The target is a bacterial four helix bundle protein.

Target sequence: MSESIIGKKSFEFAICIVNFYKRFSSEKKEFILSRQILRSGTSIGANVREALNAQSKMDFIHKLSISQKECDETIYWLELLFATDYISKEEFENLRNQASEILKIIRSIIITTKNKTHNS

Starting binder sequence: GLTTAEKLGIIATKKVLEKLAAAGGKMTPFELRLTTTEESREALIKYEKKNGDNYTDKEFDAKFLEVFNATRKMLEAIAAAQ

Predicted structure:
Amino acid sequence: MSESIIGKKSFEFAICIVNFYKRFSSEKKEFILSRQILRSGTSIGANVREALNAQSKMDFIHKLSISQKECDETIYWLELLFATDYISKEEFENLRNQASEILKIIRSIIITTKNKTHNS
Amino acid sequence: GLTTAEKLGIIATKKVLEKLAAAGGKMTPFELRLTTTEESREALIKYEKKNGDNYTDKEFDAKFLEVFNATRKMLEAIAAAQ
């Protein structure tokens, strides 16, 4: 479902991560930590896309849970880059806030997917 | 009156119906639940921002579920009336 909010926001975040990677690796000449964040940051949207094409509720929740783990990992790398003065507070908060928003959207979707009281 | 959840449910219901119409009146039950989830969440976010509220995650999740359930019930009532 390319029209979903989670699909759109996670793809937009993947674009932000690719552009960050290109700028950061070139400017800082750093290629190890930057590749880690590139992988985890783009994997968020890849797993959302797989979830949106899932064939069962269990597979849907599983793929979204993987996306949540990738959000957490991406936030960890961003925190590490900020703690080591590789990125400014502004850069850190911009990307961290986007990843955190995606994490929270996924949480809401999992909550309603598991909600068993919708018949009352 | 209407509870806050019911007021926000009305807003979310209008948005879900707009998206359903844009989809030619056809959504799978899965698509409808996802759309209902996302629009209910958006309505609560706008309300939180407008009022200057700063919900904790627990507060947000609880209020979100109330809005979602109100939205779902309204959509079900509309479908049953047709």

Every structure and binding outcome described here comes from computation, not from experimental measurement.

What does p.Ala43Thr+p.Phe68Leu do to the starting binder? Its Ala43 has no steady contact, while its Phe68 rests on the target's Thr112. The pair is predicted to impair binding severely. No reliable pose emerges, so there are no new contacts to explain why, and the starting design stays.

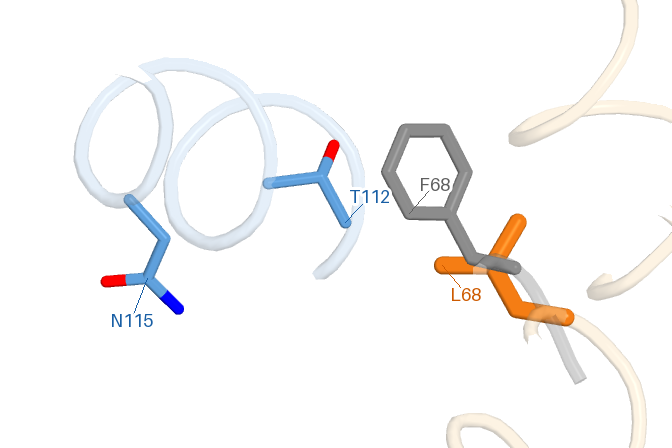
The binder's p.Phe68Leu near target Thr112 and Asn115, with the old side chain gray, the new one orange and target residues blue. In every panel, a dashed line is a polar contact in that particular model; a bond that most other predictions lack is treated as absent in the text.

How does the same leucine fare in p.Glu39Phe+p.Phe68Leu? The binder's Glu39 only grazes the target's Ile5. Again, the design is predicted to impair binding greatly. Phe39 finds no steady partner, and although Leu68 still meets target Thr112, the binder's Arg33 loses its hydrogen bond to that residue's backbone and its Phe64 loses contact there. The smaller leucine may support this patch poorly, though it is never tested alone.

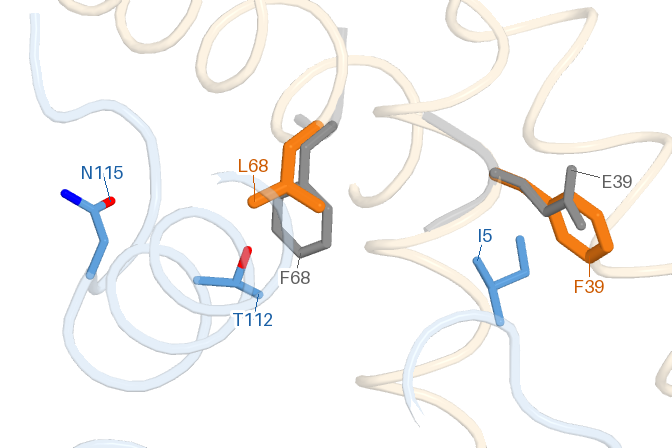
The p.Glu39Phe and p.Phe68Leu changes with target Ile5, Thr112 and Asn115.

What about p.Glu38Leu+p.Phe68Ser? Besides Phe68, this replaces Glu38 in the binder's second helix, which lies against the target's Ser4 and Ile5 and hydrogen-bonds to the backbone of Ile5 and Ile6. The changes are predicted to impair binding. Leu38 touches target Ile5 and Ile109 but cannot make those bonds, while Ser68 gives up target Thr112 for a hydrogen bond to His118. Either loss could be responsible.

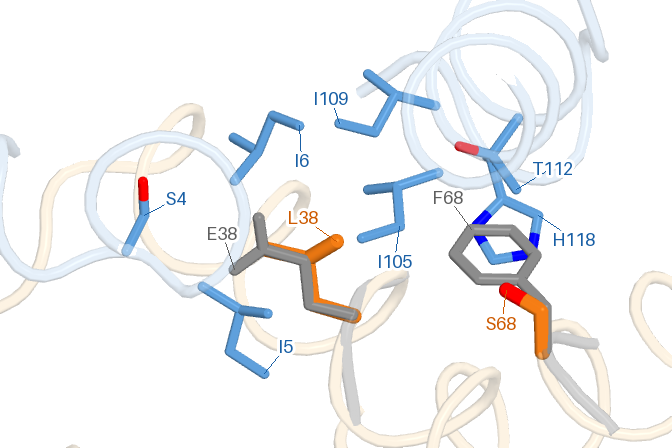
The p.Glu38Leu and p.Phe68Ser changes with target Ile5, Ile6, Ile109, Thr112 and His118.

What happens with p.Glu31Gln+p.Asn69Gln? The binder's Glu31 touches the target's Met1, and its Asn69 brushes target Asn115. This pair is predicted to improve binding, and it becomes the best design so far. Gln31 has no steady partner and Gln69 only skims target His118, so the contacts do not explain the gain.

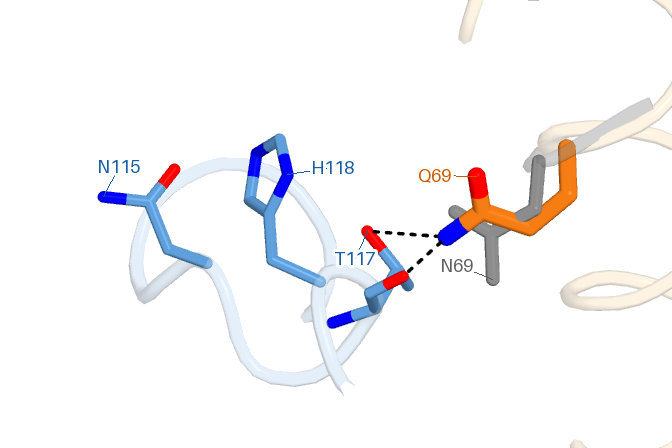
The p.Asn69Gln change with target Asn115, Thr117 and His118.

How does that new design respond to p.Glu42Leu+p.Asp57Ser? The binder's Glu42 sits against target Ile5, near the like-charged Glu101, and Asp57 in its third helix forms a salt bridge with target Arg107. Binding is predicted to be heavily impaired. Leu42 makes only glancing contacts, and Ser57 holds Arg107 by a hydrogen bond alone. Losing the charge pairing probably contributes.

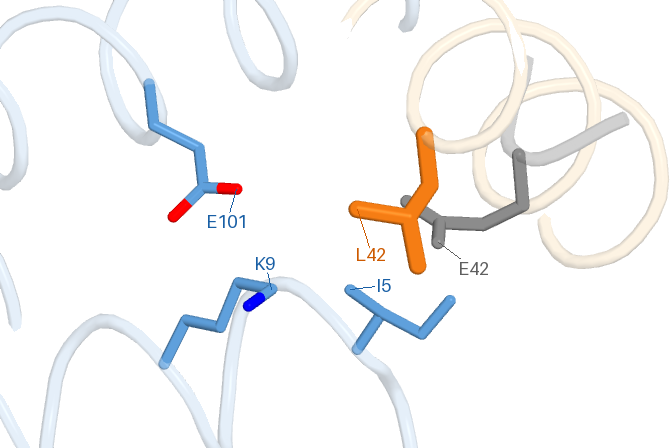
The p.Glu42Leu change with target Ile5, Lys9 and Glu101.

And with p.Asp57Ser+p.Phe68Tyr? This again replaces the aspartate paired with target Arg107, along with the ring on target Thr112. The combination is predicted to impair binding, so it is set aside. Tyr68 keeps the Thr112 contact, but Ser57 hardly reaches Arg107. The missing salt bridge, shared with the previous design, is the likelier cause.

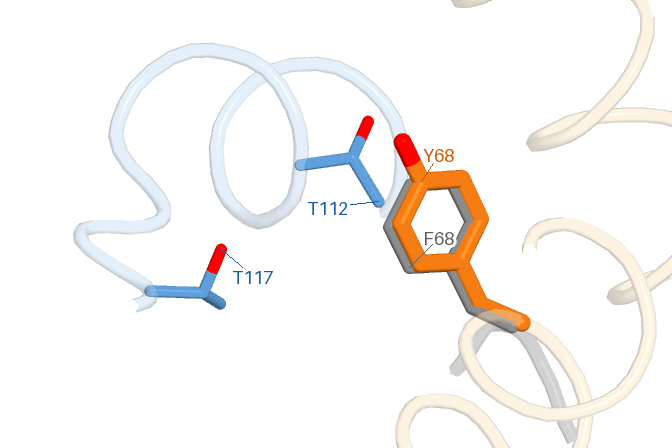
The p.Phe68Tyr change with target Thr112 and Thr117.

What does the tyrosine do in p.Arg41Ala+p.Phe68Tyr? The binder's Arg41 lies across the target's Lys104 and Ile105, and Phe68 is still on Thr112. These changes are predicted to improve binding, and both join the best design so far. Ala41 lightly touches target Ile105 and Ser108, and Tyr68 stays on Thr112. The binder's Glu38 gains a hydrogen bond to target Ser4 and contact with Ile109, while its Lys19 bonds to the backbone of target Glu3. Removing a long, positive side chain beside Lys104 may let the helix settle, though neither change is isolated.

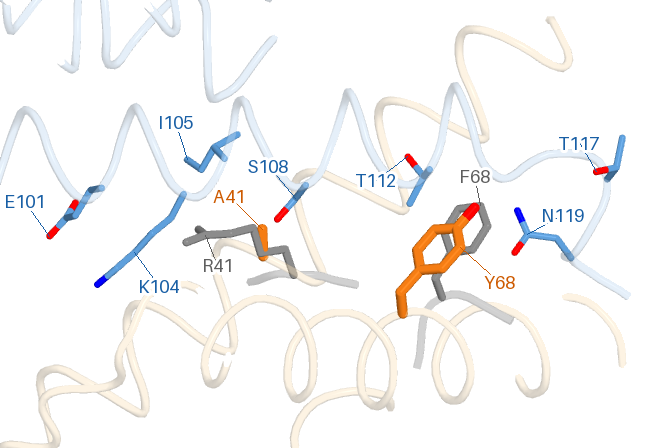
The p.Arg41Ala and p.Phe68Tyr changes with target Lys104, Ile105, Ser108 and Thr112.

Does p.Arg33Ala+p.Ile78Val make a difference? The binder's Arg33 leans on target Thr112, while its Ile78 has no steady partner. Predicted binding is essentially unchanged, and the pair is not kept. Ala33 touches target His118 instead and Val78 makes no lasting contact, suggesting that the arginine is dispensable.

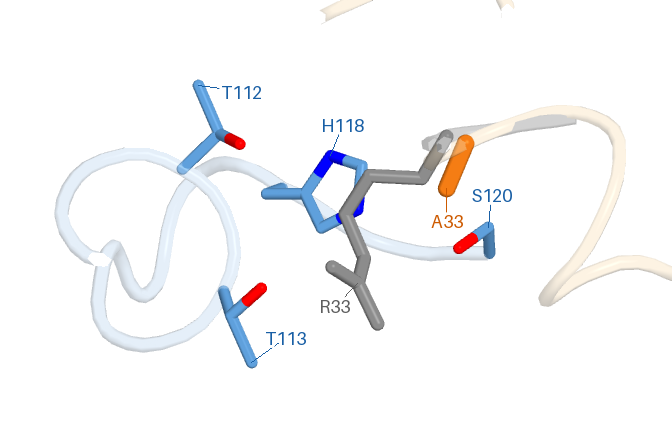
The p.Arg33Ala change with target Thr112, Thr113 and His118.

How about p.Ile45Arg+p.Asp61Tyr? The binder's Ile45 nestles against target Glu101, Lys104 and Ile105, and its Asp61 pairs with target Arg107 and touches Ile111. The design is predicted to impair binding. Arg45 gains a salt bridge to Glu101 but leaves Lys104 and Ile105 and approaches the target's positive Lys9. Tyr61 spreads over Lys104, Arg107 and Ile111 without a charge to offer. Repulsion and lost hydrophobic packing may outweigh the new contacts.

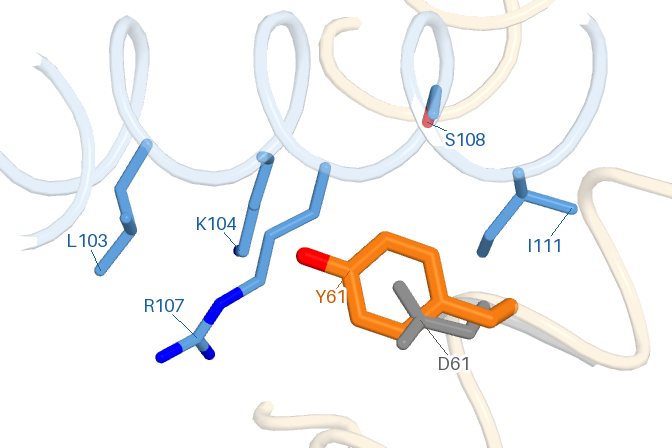
The p.Asp61Tyr change with target Lys104, Arg107 and Ile111.

What follows from p.Asp61Thr+p.Arg72Ile? This replaces Asp61, with its salt bridge to target Arg107, and Arg72, which hydrogen-bonds to the backbone of target Ser120. Binding is predicted to stay about level, and the best design so far stands. Thr61 just grazes target Ile111 and Ile72 has no steady contact, so neither polar link appears essential.

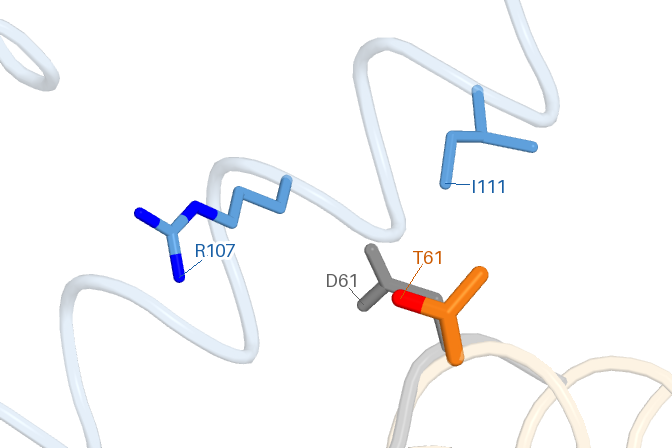
The p.Asp61Thr change with target Arg107 and Ile111.

What is the effect of p.Thr4Pro+p.Met27Phe? Neither Thr4, in the binder's first helix, nor Met27, in a loop, steadily touches the target. The pair is predicted to impair binding drastically, leaving no dependable pose. Contacts cannot account for this, but a helical proline or a bulky ring in the loop might disturb the binder's own fold.

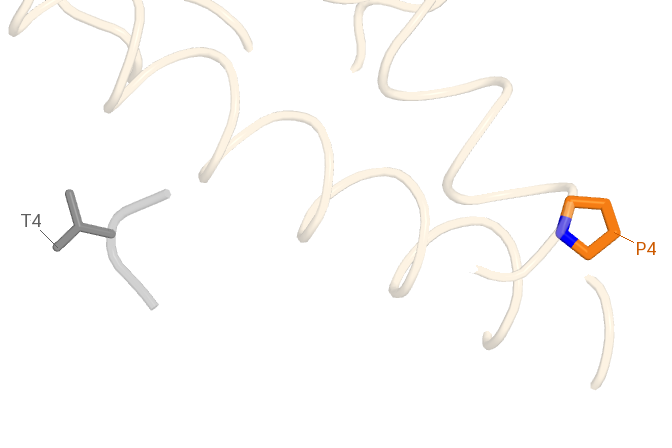
The p.Thr4Pro change laid onto the earlier design's pose, with no target residue near enough to draw.

What comes of p.Thr37Phe+p.Asp61Glu? The binder's Thr37 fits against target Ser108, Ile109 and Thr112, hydrogen-bonding to the last, while Asp61 pairs with target Arg107. Here the changes are predicted to impair binding sharply. Phe37 loses Ser108 and the hydrogen bond, the binder's Leu34 and Glu38 come off Ile109, and Glu61 keeps only target Ile111. The ring is probably too large for this spot.

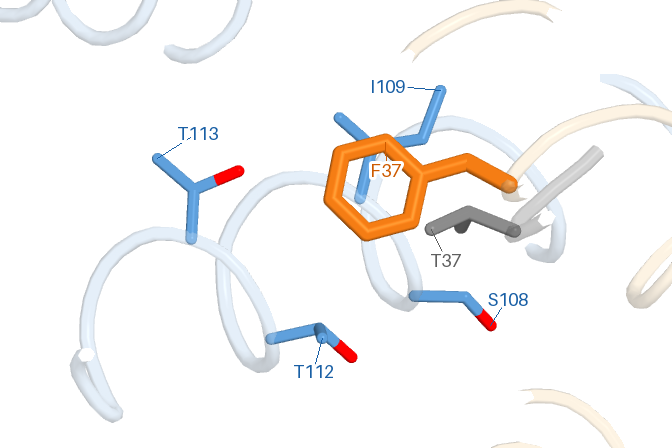
The p.Thr37Phe change with target Ser108, Ile109, Thr112 and Thr113.

How does p.Glu38Val+p.Glu76Lys behave? The binder's Glu38 now hydrogen-bonds to target Ser4 and the backbone of Ile5 and Ile6, whereas its Glu76 merely brushes target Ser120. Binding is predicted to be severely impaired, with no trustworthy pose. Valine cannot make the glutamate's bonds, which makes it the stronger suspect.

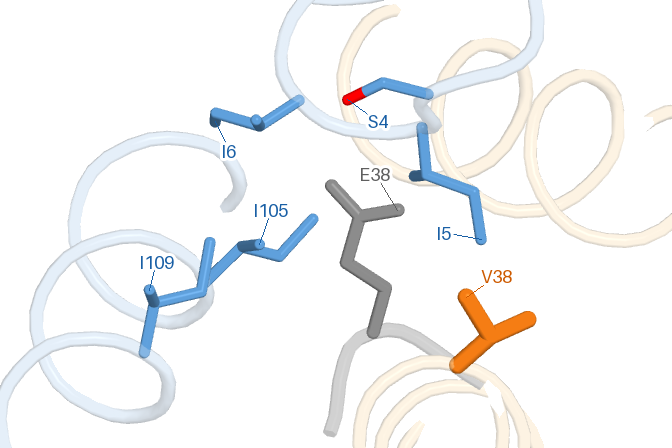
The p.Glu38Val change laid onto the earlier design's pose, with target Ser4, Ile5 and Ile6.

What about p.Glu38Tyr+p.Leu65Ala? Along with Glu38 and its bonds near the start of the target chain, this replaces the binder's Leu65, which rests on target Ile111. The pair is predicted to impair binding. Tyr38 lies against target Ile5 and Ile105 without the hydrogen bonds, and Ala65 has no steady contact. Ring packing seems a poor substitute for the carboxylate, although trimming Leu65 may also cost something.

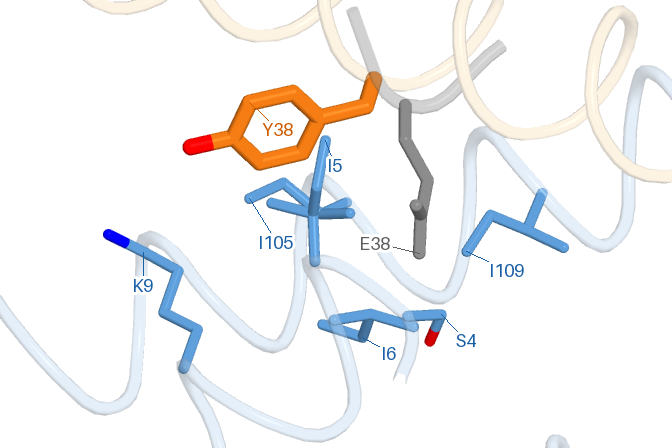
The p.Glu38Tyr change with target Ser4, Ile5, Ile6 and Ile105.

And p.Glu38Val+p.Tyr68Asp? This alters the binder's contacts with target Ser4, Ile5 and Ile6 and its ring on target Thr112 together. It is predicted to impair binding greatly, and no credible pose is found. That echoes the earlier Val38 design, though swapping the ring for a small, charged side chain could add to the damage.

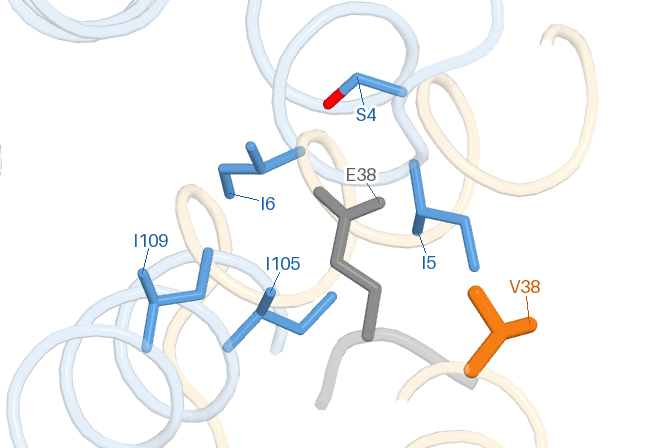
The p.Glu38Val change laid onto the earlier design's pose, with target Ser4, Ile5, Ile6 and Ile109.

What does p.Phe30Trp+p.Asp61Glu bring? The binder's Phe30 meets the target's Phe60, and Asp61 is paired with target Arg107. Predicted binding hardly moves, so neither change is adopted. Trp30 keeps target Phe60 and adds target Lys57 and Thr113, while Glu61 again loses the salt bridge. Unless these effects cancel, Glu61 is tolerated, which points to Phe37 as the earlier problem.

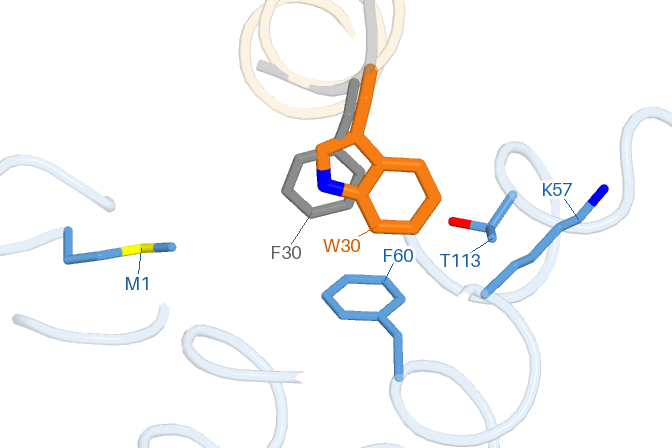
The p.Phe30Trp change with target Lys57, Phe60 and Thr113.

How does p.Arg33Ile+p.Glu76Asp compare? The binder's Arg33 touches target Thr112, and its Glu76 skims target Ser120. The design is predicted to leave binding much as it was and is not carried forward. Ile33 keeps the Thr112 contact and Asp76 has no steady partner, again suggesting that position 33 needs no charge.

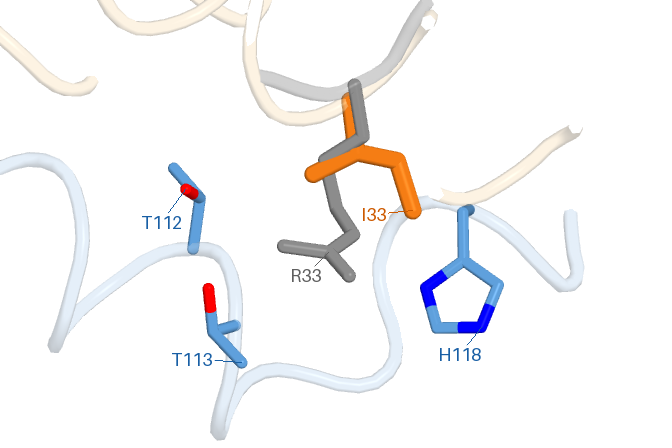
The p.Arg33Ile change with target Thr112, Thr113 and His118.

What happens with p.Thr37Val+p.Arg72Lys? The binder's Thr37 hydrogen-bonds to target Thr112, and its Arg72 to the backbone of target Ser120. No real change in binding is predicted, and the best design so far remains. Both residues lose their bonds, but Val37, similar in shape to threonine, still fits against target Ser108, Ile109 and Thr112. Size seems to matter more here than the hydroxyl.

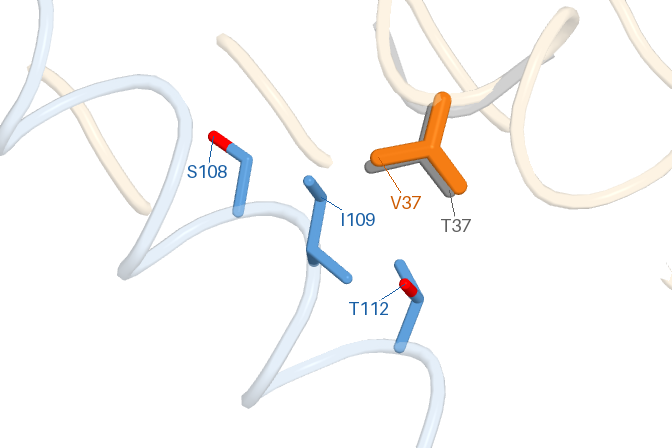
The p.Thr37Val change with target Ser108, Ile109 and Thr112.

What about p.Lys49Glu+p.Arg72Lys? The binder's Lys49 forms a salt bridge with target Glu101, while Arg72 reaches target Ser120. Binding is predicted to be about the same, so the pair is left out. Glu49 now faces a like charge and Lys72 has no steady contact. Water may screen these charges enough that they matter little.

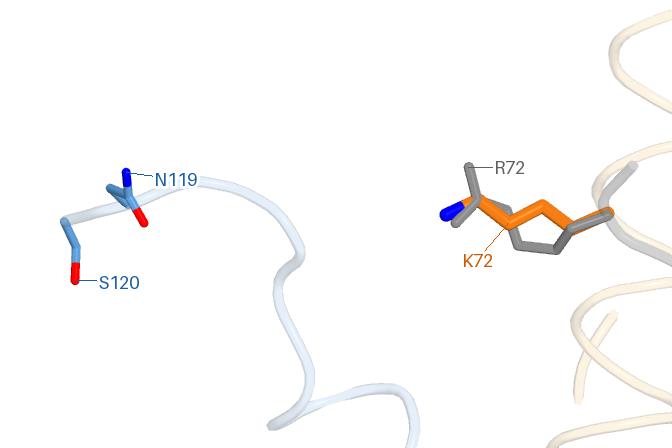
The p.Arg72Lys change with target Asn119 and Ser120.

The best design overall carries p.Glu31Gln+p.Arg41Ala+p.Phe68Tyr+p.Asn69Gln. It has a confidently modelled interface and is predicted to bind far better than the starting design.

Final binder sequence: GLTTAEKLGIIATKKVLEKLAAAGGKMTPFQLRLTTTEESAEALIKYEKKNGDNYTDKEFDAKFLEVYQATRKMLEAIAAAQ

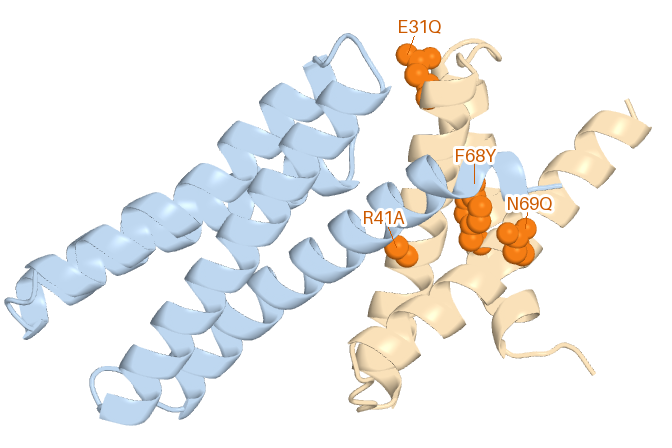
The final complex, with the target pale blue, the binder pale orange and side chains that differ from the start as orange spheres.

What does this target want from a binder? Changes always came in pairs, so the lessons for single positions are inferences. The predictions favor glutamate at binder position 38, bonding to target Ser4 and the backbone of Ile5 and Ile6, and aspartate at 57, facing target Arg107. Against the target helix running from Glu101 to Thr112, they favor a compact threonine or valine at 37, an aromatic ring at 68, and probably a small residue at 41 and a hydrophobic one at 45. The binder's Leu34, Phe64 and Leu65 complete that packing, and either phenylalanine or tryptophan at 30 can meet the target's Phe60.

Binder positions 33, 49 and 72 look permissive, and 61 accepts threonine or glutamate. The predictions argue against replacing Glu38 or Asp57 with uncharged residues, crowding position 37 with a ring, or shrinking the ring at 68. They also call for caution away from the interface, where changes such as a proline in the first helix can accompany a large predicted loss of binding.